# Antibody Fv mutations against a putative sterol carrier protein from Sphingomonadales

Target sequence: MNLAGGQSGTDSITMGKIMASATQPTTPAELMRELDTALRNDPSRSEGITSVFAFDVAGDAGGKWWIEAKDGTGAAQEGQHPNPDVVIYVDDEILVRLGTHDLDGGEAYVSGLITLEGDNSKAMLLAQIFGD

Starting Fv, with heavy chain (HC) and light chain (LC) each numbered sequentially: VH: EVKLQESGGGLVQPGGSLKLSCATSGFTFSSYYMYWVRQTPEKRLEWVAYINNDGSVKYYPDTVKGRFTISRDNAKNTLYLQMSRLKSEDTAMYYCARRIGVRGADYWGQGTTVTVSS VL: DIVLTQSPSSLSASLGDTITITCHASQNIDKYLSWYQQKPGNIPKLLIYKASTLHTGVPSRFSGSGSGTGFTLTISSLQPEDIATYYCQQGYRRPSTFGGGTKLEIK

Every structure and binding outcome here comes from computational prediction, not from measurement.

## Contacts with the target's strands and helices

Round 1. Swap in LC Y32E/R93H and the binder is predicted to end up far weaker than the reference, which is the starting design for now. In the reference, LC Tyr32 lies against target Asp56, Ala58 and Tyr89 and hydrogen bonds to Asp56, while LC Arg93 bonds to the backbone of target Gly59. The variant has no reliable docked structure, so its contacts are unknown. Replacing a ring with a carboxylate beside Asp56 plausibly costs packing and adds repulsion.

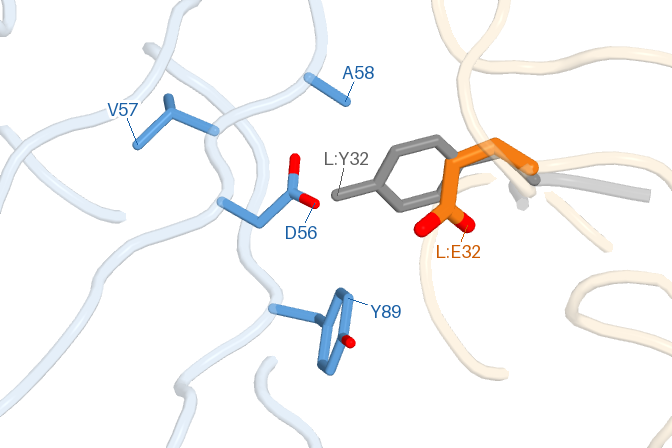
LC Y32E near target Asp56, Ala58 and Tyr89, with the old side chain gray, the new one orange and target residues blue. Only one of the repeated predictions is pictured each time, with dashes for its possible hydrogen bonds; the text counts only contacts that most of the models share.

Round 2. If the binder carries HC Y33M/V57N, it is expected to bind much less strongly. HC Tyr33 rests on target Ile94 and Leu113 and hydrogen bonds to Arg97, whereas HC Val57 only grazes target Glu93. Methionine is hydrophobic but has no hydroxyl for that bond. This may matter, though the variant cannot be placed with confidence.

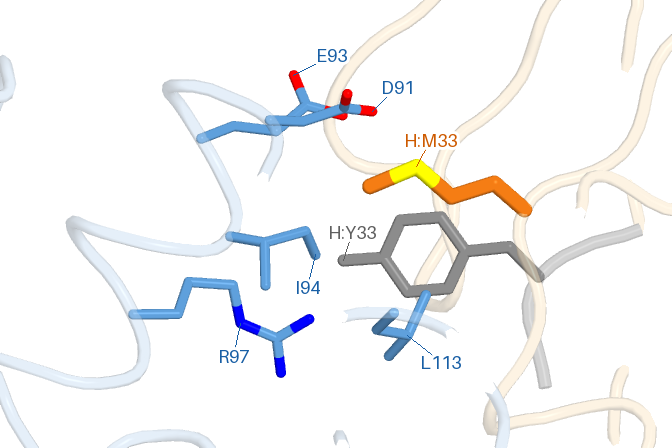
HC Y33M among target Ile94, Arg97 and Leu113.

Round 3. Variant HC R99E with LC Y92Q has far lower predicted affinity than the reference. HC Arg99 forms a salt bridge with target Asp91. LC Tyr92 covers target Ala58 and pairs backbone to backbone with Gly59. No dependable complex emerges, and reversing the charge opposite Asp91 is a likely cause.

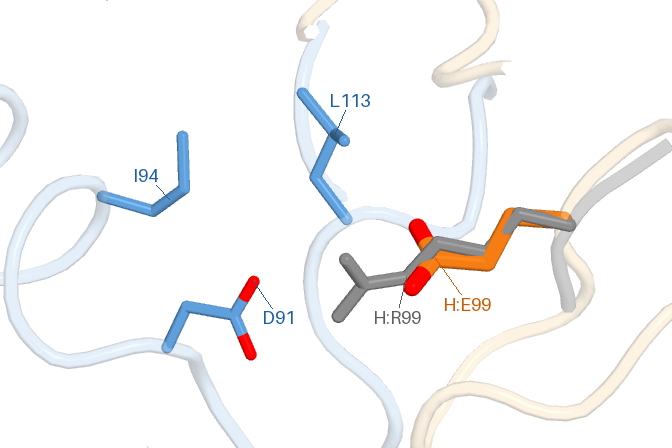
HC R99E beside target Asp91, Ile94 and Leu113.

Round 4. The HC S31H/V102I variant looks like a far worse binder in the model. HC Ser31 hydrogen bonds to target Glu107 and, through its backbone, to Ser111, while HC Val102 sits against target Val90. Both replacements are larger, but without a trustworthy binding mode there is no evidence that either causes crowding.

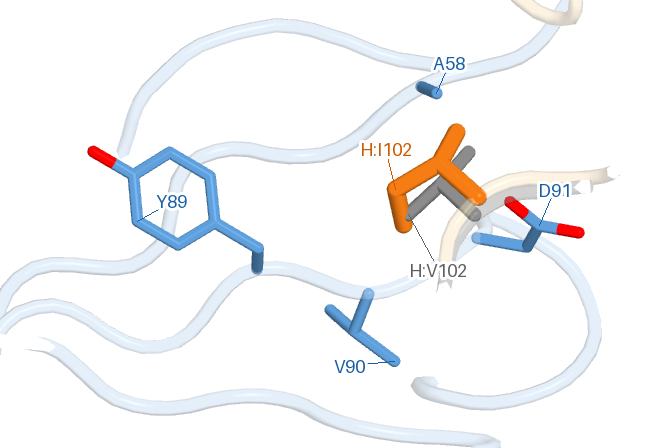
HC V102I near target Tyr89, Val90 and Asp91.

Round 5. For HC S31F/Y50L, computed binding is much lower. Each mutation removes a hydroxyl that bonds to a target carboxylate, Glu107 for HC Ser31 and Glu93 for HC Tyr50. Nonpolar side chains cannot supply these bonds, although the docking is too uncertain to show which loss, if either, matters.

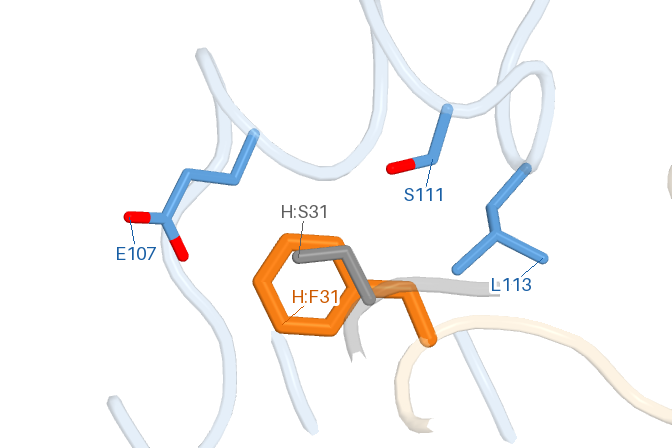
HC S31F beside target Glu107, Ser111 and Leu113.

Round 6. With HC G101S and LC K31R, the model has the binder holding far more weakly than the reference. HC Gly101 makes a main-chain hydrogen bond with target Gly112, and LC Lys31 pairs with target Glu117. Serine keeps the backbone groups and arginine keeps the charge, so these contacts do not explain why no convincing complex forms.

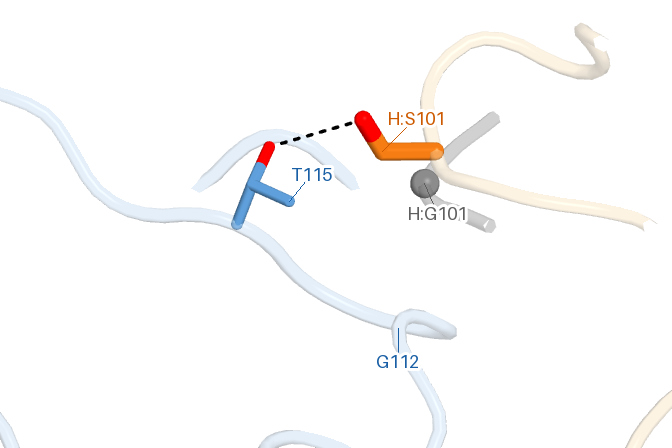
HC G101S near target Gly112 and Thr115.

Round 7. Swap in HC S31A and LC Y92I and the binder comes out far weaker in the prediction. Alanine lacks the hydroxyl that HC Ser31 offers target Glu107, and isoleucine replaces the flat ring over target Ala58 with a branched chain. The binding mode is again unresolved, and the two effects cannot be separated.

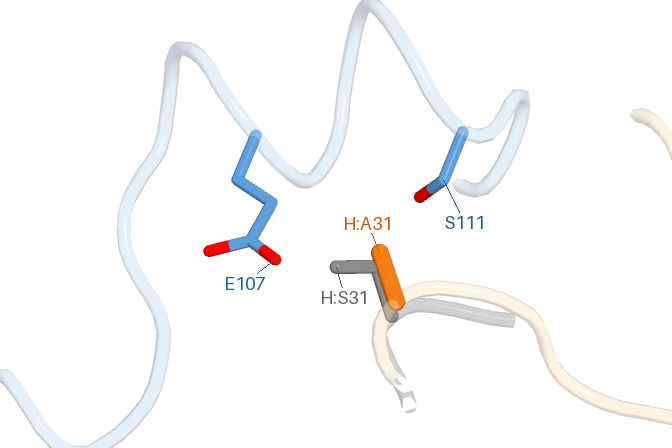
HC S31A beside target Glu107 and Ser111.

Round 8. Given HC Y33D/R99H, the binder is expected to hold the target much less strongly, and it finds no reliable position. Aspartate puts a charge where HC Tyr33 meets hydrophobic target Ile94 and Leu113. Histidine, shorter than arginine and mostly neutral, is probably a poor partner for target Asp91. None of the mutations so far is carried forward.

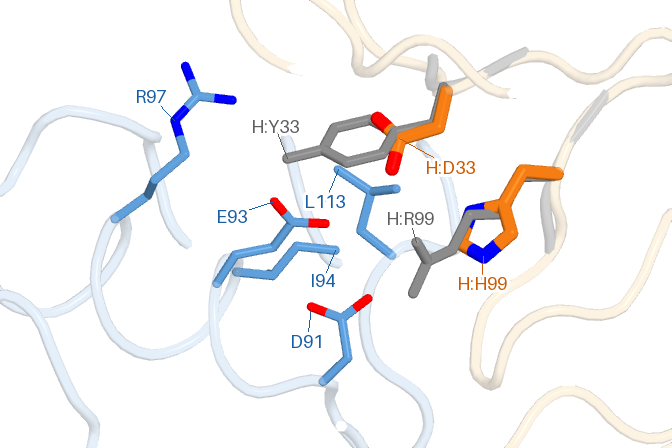
HC Y33D/R99H, laid onto the earlier design's pose, with target Asp91, Ile94, Arg97 and Leu113.

## Around target Asp56 and Glu93

Round 9. Variant HC N52Y with LC D30S has higher predicted affinity and becomes the reference. HC Asn52 hardly reaches target Arg97, whereas tyrosine lies against both Arg97 and Glu93 and hydrogen bonds to the latter. LC Asp30 has a salt bridge to target Lys64 but sits close to the like charge of Asp56. Serine gives up the bridge and hydrogen bonds to Asp56 instead.

Nearby, HC Arg103 gains a salt bridge to target Glu93, and LC Lys31 settles against target Tyr89. Added packing and relief of repulsion are both reasonable explanations for the gain.

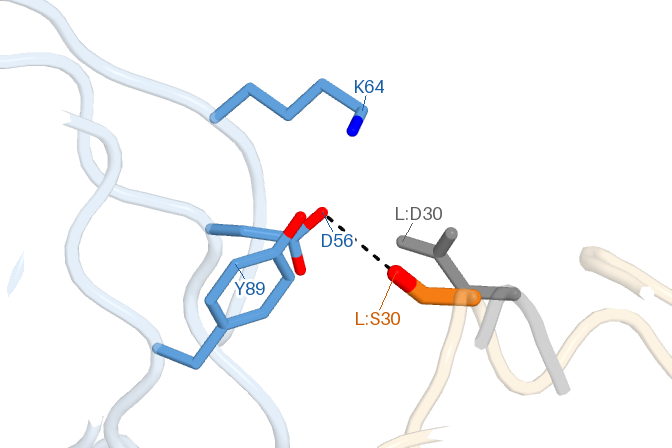
LC D30S with target Asp56, Lys64 and Tyr89.

Round 10. The HC K58T and LC R94K variant looks like a better binder in the model, and both mutations join the reference. HC position 58, in CDR-H2, has no lasting target contact as either residue. LC Lys94 keeps the salt bridge that arginine makes with target Glu93, while HC Tyr52 loses its hydrogen bond to that glutamate. The contacts do not account for the improvement.

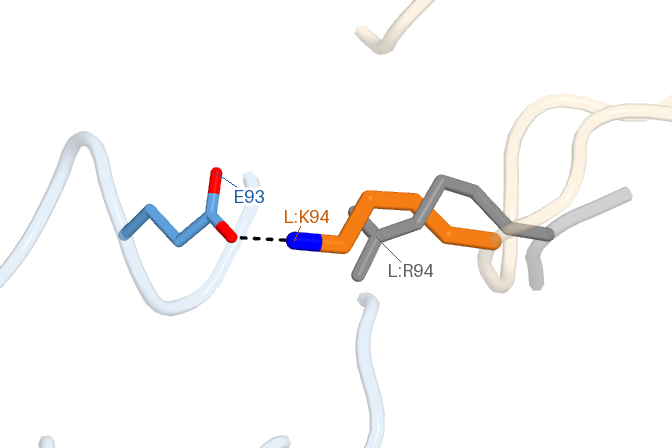
LC R94K beside target Glu93.

Round 11. For HC Y52N with LC Y32F, computed binding is about steady, and the reference stands. LC Phe32 keeps the packing on target Asp56, Ala58 and Tyr89 but loses the tyrosine's hydrogen bonds. HC Asn52 only brushes target Glu93 and Arg97. HC Tyr59 also lets go of Glu93, and HC Arg99 no longer leans on target Leu113.

The result suggests that the ring at LC position 32 matters more than its hydroxyl. It also shows that HC Tyr52 is dispensable in this combination, which argues against giving it all the credit for round 9.

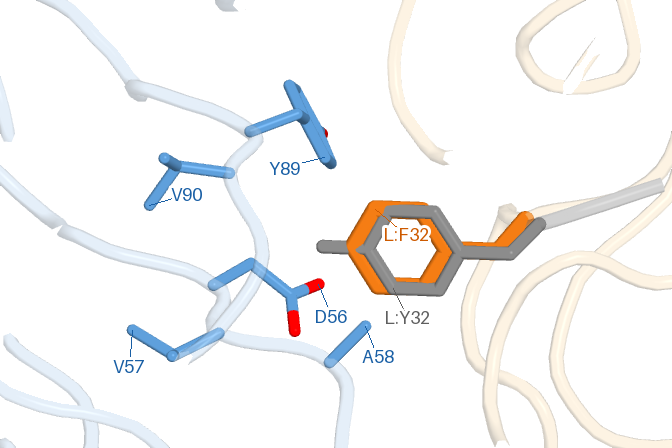
LC Y32F against target Asp56, Ala58 and Tyr89.

## CDR-H1 and the other loops

Round 12. With HC S31Y and LC R93T, the binder is predicted to bind about as strongly as the reference, which is retained. HC Tyr31 loses the serine's hydrogen bond to target Glu107 but still presses against it and keeps the backbone bond to Ser111. LC Thr93 gives up the arginine's packing on target Gly59 and its salt bridge to Asp60.

Neither lost polar contact seems essential. Since a tyrosine fits at HC position 31, size alone is unlikely to explain rounds 4 and 5.

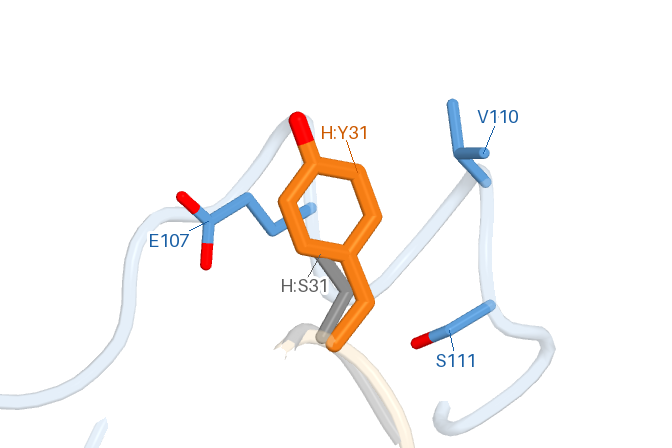
HC S31Y with target Glu107, Val110 and Ser111.

Round 13. Swap in HC S31D/Y52E and the modelled binder ends up weaker, so both are dropped. HC Asp31 keeps the backbone bond to target Ser111 but loses contact with Glu107. HC Glu52 trades the tyrosine's packing for a salt bridge to target Arg97, at the price of sitting near the like charge of Glu93.

HC Tyr59 loses its hold on Glu93, while LC Tyr32 gains a bond to the backbone of target Val90. The new interactions apparently cannot offset placing acids in these already acidic surroundings.

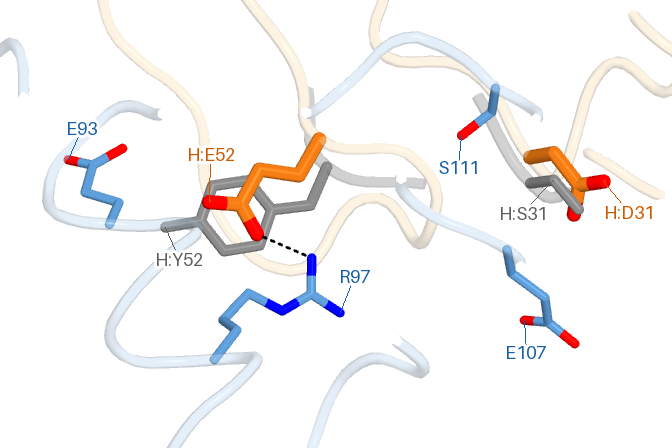
HC S31D/Y52E with target Glu93, Arg97, Glu107 and Ser111.

Round 14. If the binder takes HC G101S and LC Y92D, it is expected to bind about as strongly, leaving the reference unchanged. Both positions keep their backbone bonds, to target Gly112 and Gly59 respectively. LC Asp92 no longer covers target Ala58, but HC Val102 now does. LC Lys50 adds a hydrogen bond to target Thr115, and LC Arg93 packs against Asp60.

Main-chain bonds can survive a change of side chain, which may explain the tolerance. HC G101S also appears in round 6, so either LC K31R or the earlier background may underlie that drop.

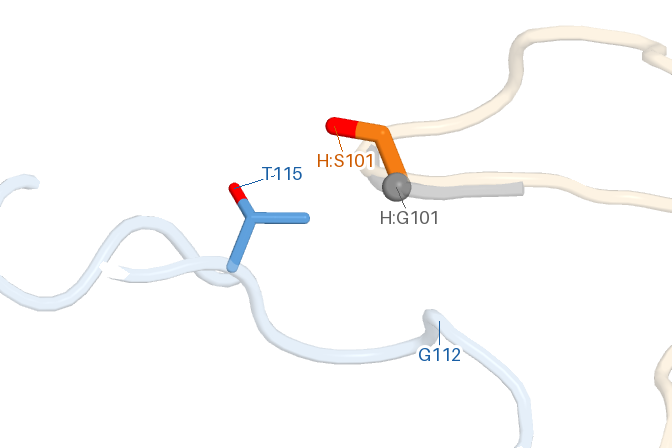
HC G101S alongside target Gly112 and Thr115.

Round 15. Variant HC Y32K/Y52N has far lower predicted affinity and is set aside. The binder shifts on the target. HC Tyr32 rests on target Ser111, but lysine finds no stable partner, and neighbouring HC Ser31 loses both Glu107 and Ser111. HC Asn52 ends up grazing target Thr26, having left Glu93 and Arg97.

Because HC Y52N is tolerated in round 11, suspicion falls on HC Y32K. The ring may help seat CDR-H1 against the target helix.

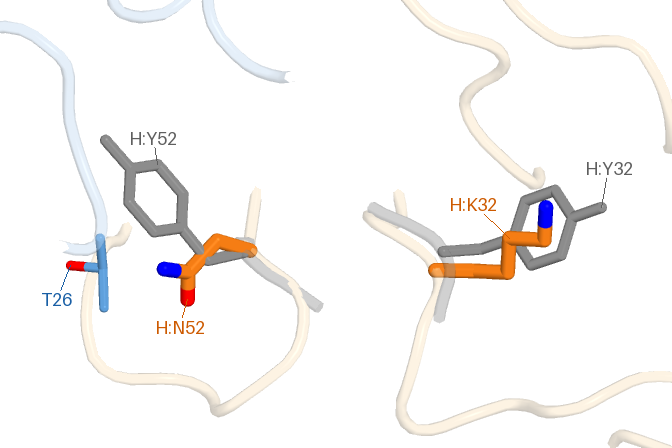
HC Y32K/Y52N near target Thr26, with the old binder laid onto the new pose.

Round 16. The HC S31A and LC Y32K variant looks like a far worse binder in the model and is not kept. HC Ala31 retains the backbone bond to target Ser111 but loses Glu107. LC Lys32 forms a salt bridge with target Asp56 and still touches Ala58, yet loses the tyrosine's hydrogen bonds and its packing on Tyr89. LC Lys31 also leaves Tyr89, although HC Val102 gains contact there.

With rounds 1 and 11, this suggests that LC position 32 favors an aromatic ring over either charge. HC S31A may share the cost, since it also accompanies the drop in round 7.

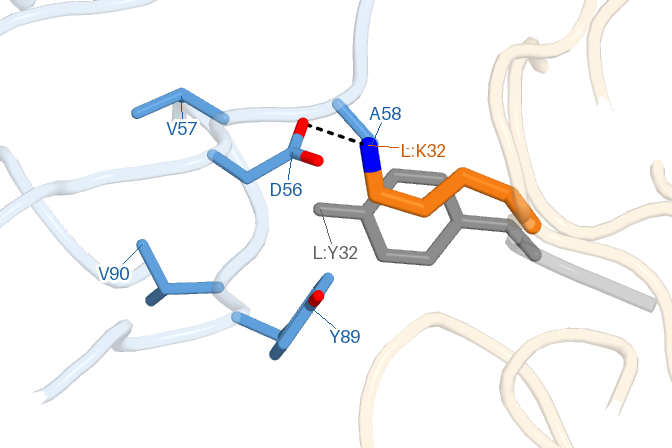
LC Y32K with target Asp56, Ala58 and Tyr89.

## CDR-H3 beside target Asp91

Round 17. For HC I100G/R103G, predicted binding is much higher, and this variant becomes the reference. HC position 100 only skims target Gly112, before and after. HC Arg103 forms salt bridges with target Asp91, Asp92 and Glu93, all lost with glycine. HC Gly101 also loses its bond to Gly112, and HC Tyr52 comes off Glu93.

HC Val102 moves from target Val90 to Tyr89, while LC Tyr32 and LC Arg93 gain bonds to the backbones of target Val90 and Gly59. A slimmer, more flexible CDR-H3 may let the light chain seat better, but this is an inference, and neither glycine is tested alone.

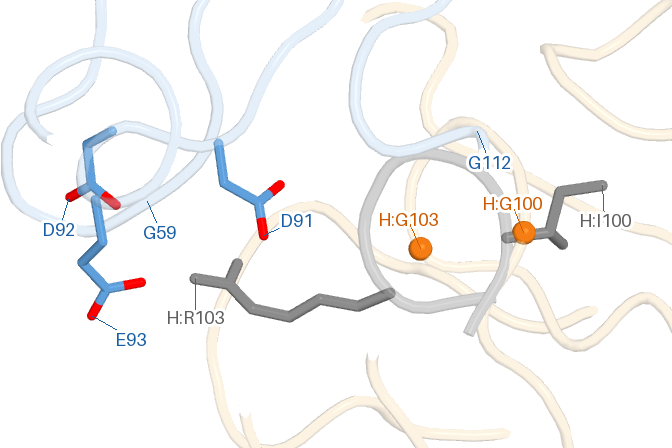
HC I100G/R103G with target Asp91, Asp92, Glu93 and Gly112.

## The interface as a whole

The best design is the round 17 variant, carrying HC N52Y/K58T/I100G/R103G and LC D30S/R94K. Its interface is modelled with confidence, and it is predicted to bind far better than the starting Fv.

Final sequence: VH: EVKLQESGGGLVQPGGSLKLSCATSGFTFSSYYMYWVRQTPEKRLEWVAYIYNDGSVTYYPDTVKGRFTISRDNAKNTLYLQMSRLKSEDTAMYYCARRGGVGGADYWGQGTTVTVSS VL: DIVLTQSPSSLSASLGDTITITCHASQNISKYLSWYQQKPGNIPKLLIYKASTLHTGVPSRFSGSGSGTGFTLTISSLQPEDIATYYCQQGYRKPSTFGGGTKLEIK

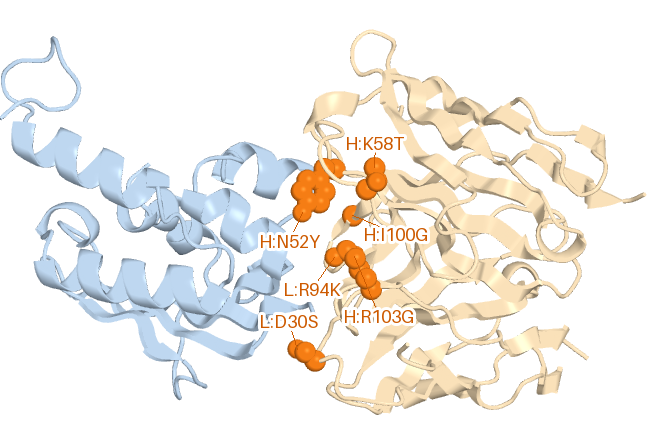
The final complex, with the target pale blue, the binder pale orange and side chains that differ from the start shown as orange spheres.

On the target's strands, the predictions favor an aromatic ring at LC position 32, lying over Asp56, Ala58 and Tyr89. The best design surrounds it with a small neutral donor at LC 30 for Asp56, LC Lys31 for Glu117, and further packing on Tyr89 from LC Lys50 and HC Val102.

On the helices, they favor keeping HC Tyr32 against target Ser111 and HC Tyr33 against Ile94, Arg97 and nearby Leu113. HC Asn53 and Asp54 engage target Arg97, and HC Tyr59 and LC Lys94 meet Glu93, while HC Arg99 pairs with the strand residue Asp91. Glycines at HC 100 and 103 are favored as a pair. HC 31 accepts serine or tyrosine, and HC 52, LC 92 and LC 93 allow some variation in the improved background.

The predictions disfavor added acids facing target Asp56, Asp91, Glu93 or Glu107, and charged replacements for the rings at LC 32, HC 32 and HC 33. Since all mutations come in pairs, these position-level preferences remain inferences. Salt bridges alone are a poor guide: variants that add one can be predicted to bind worse, and the best design gives some up.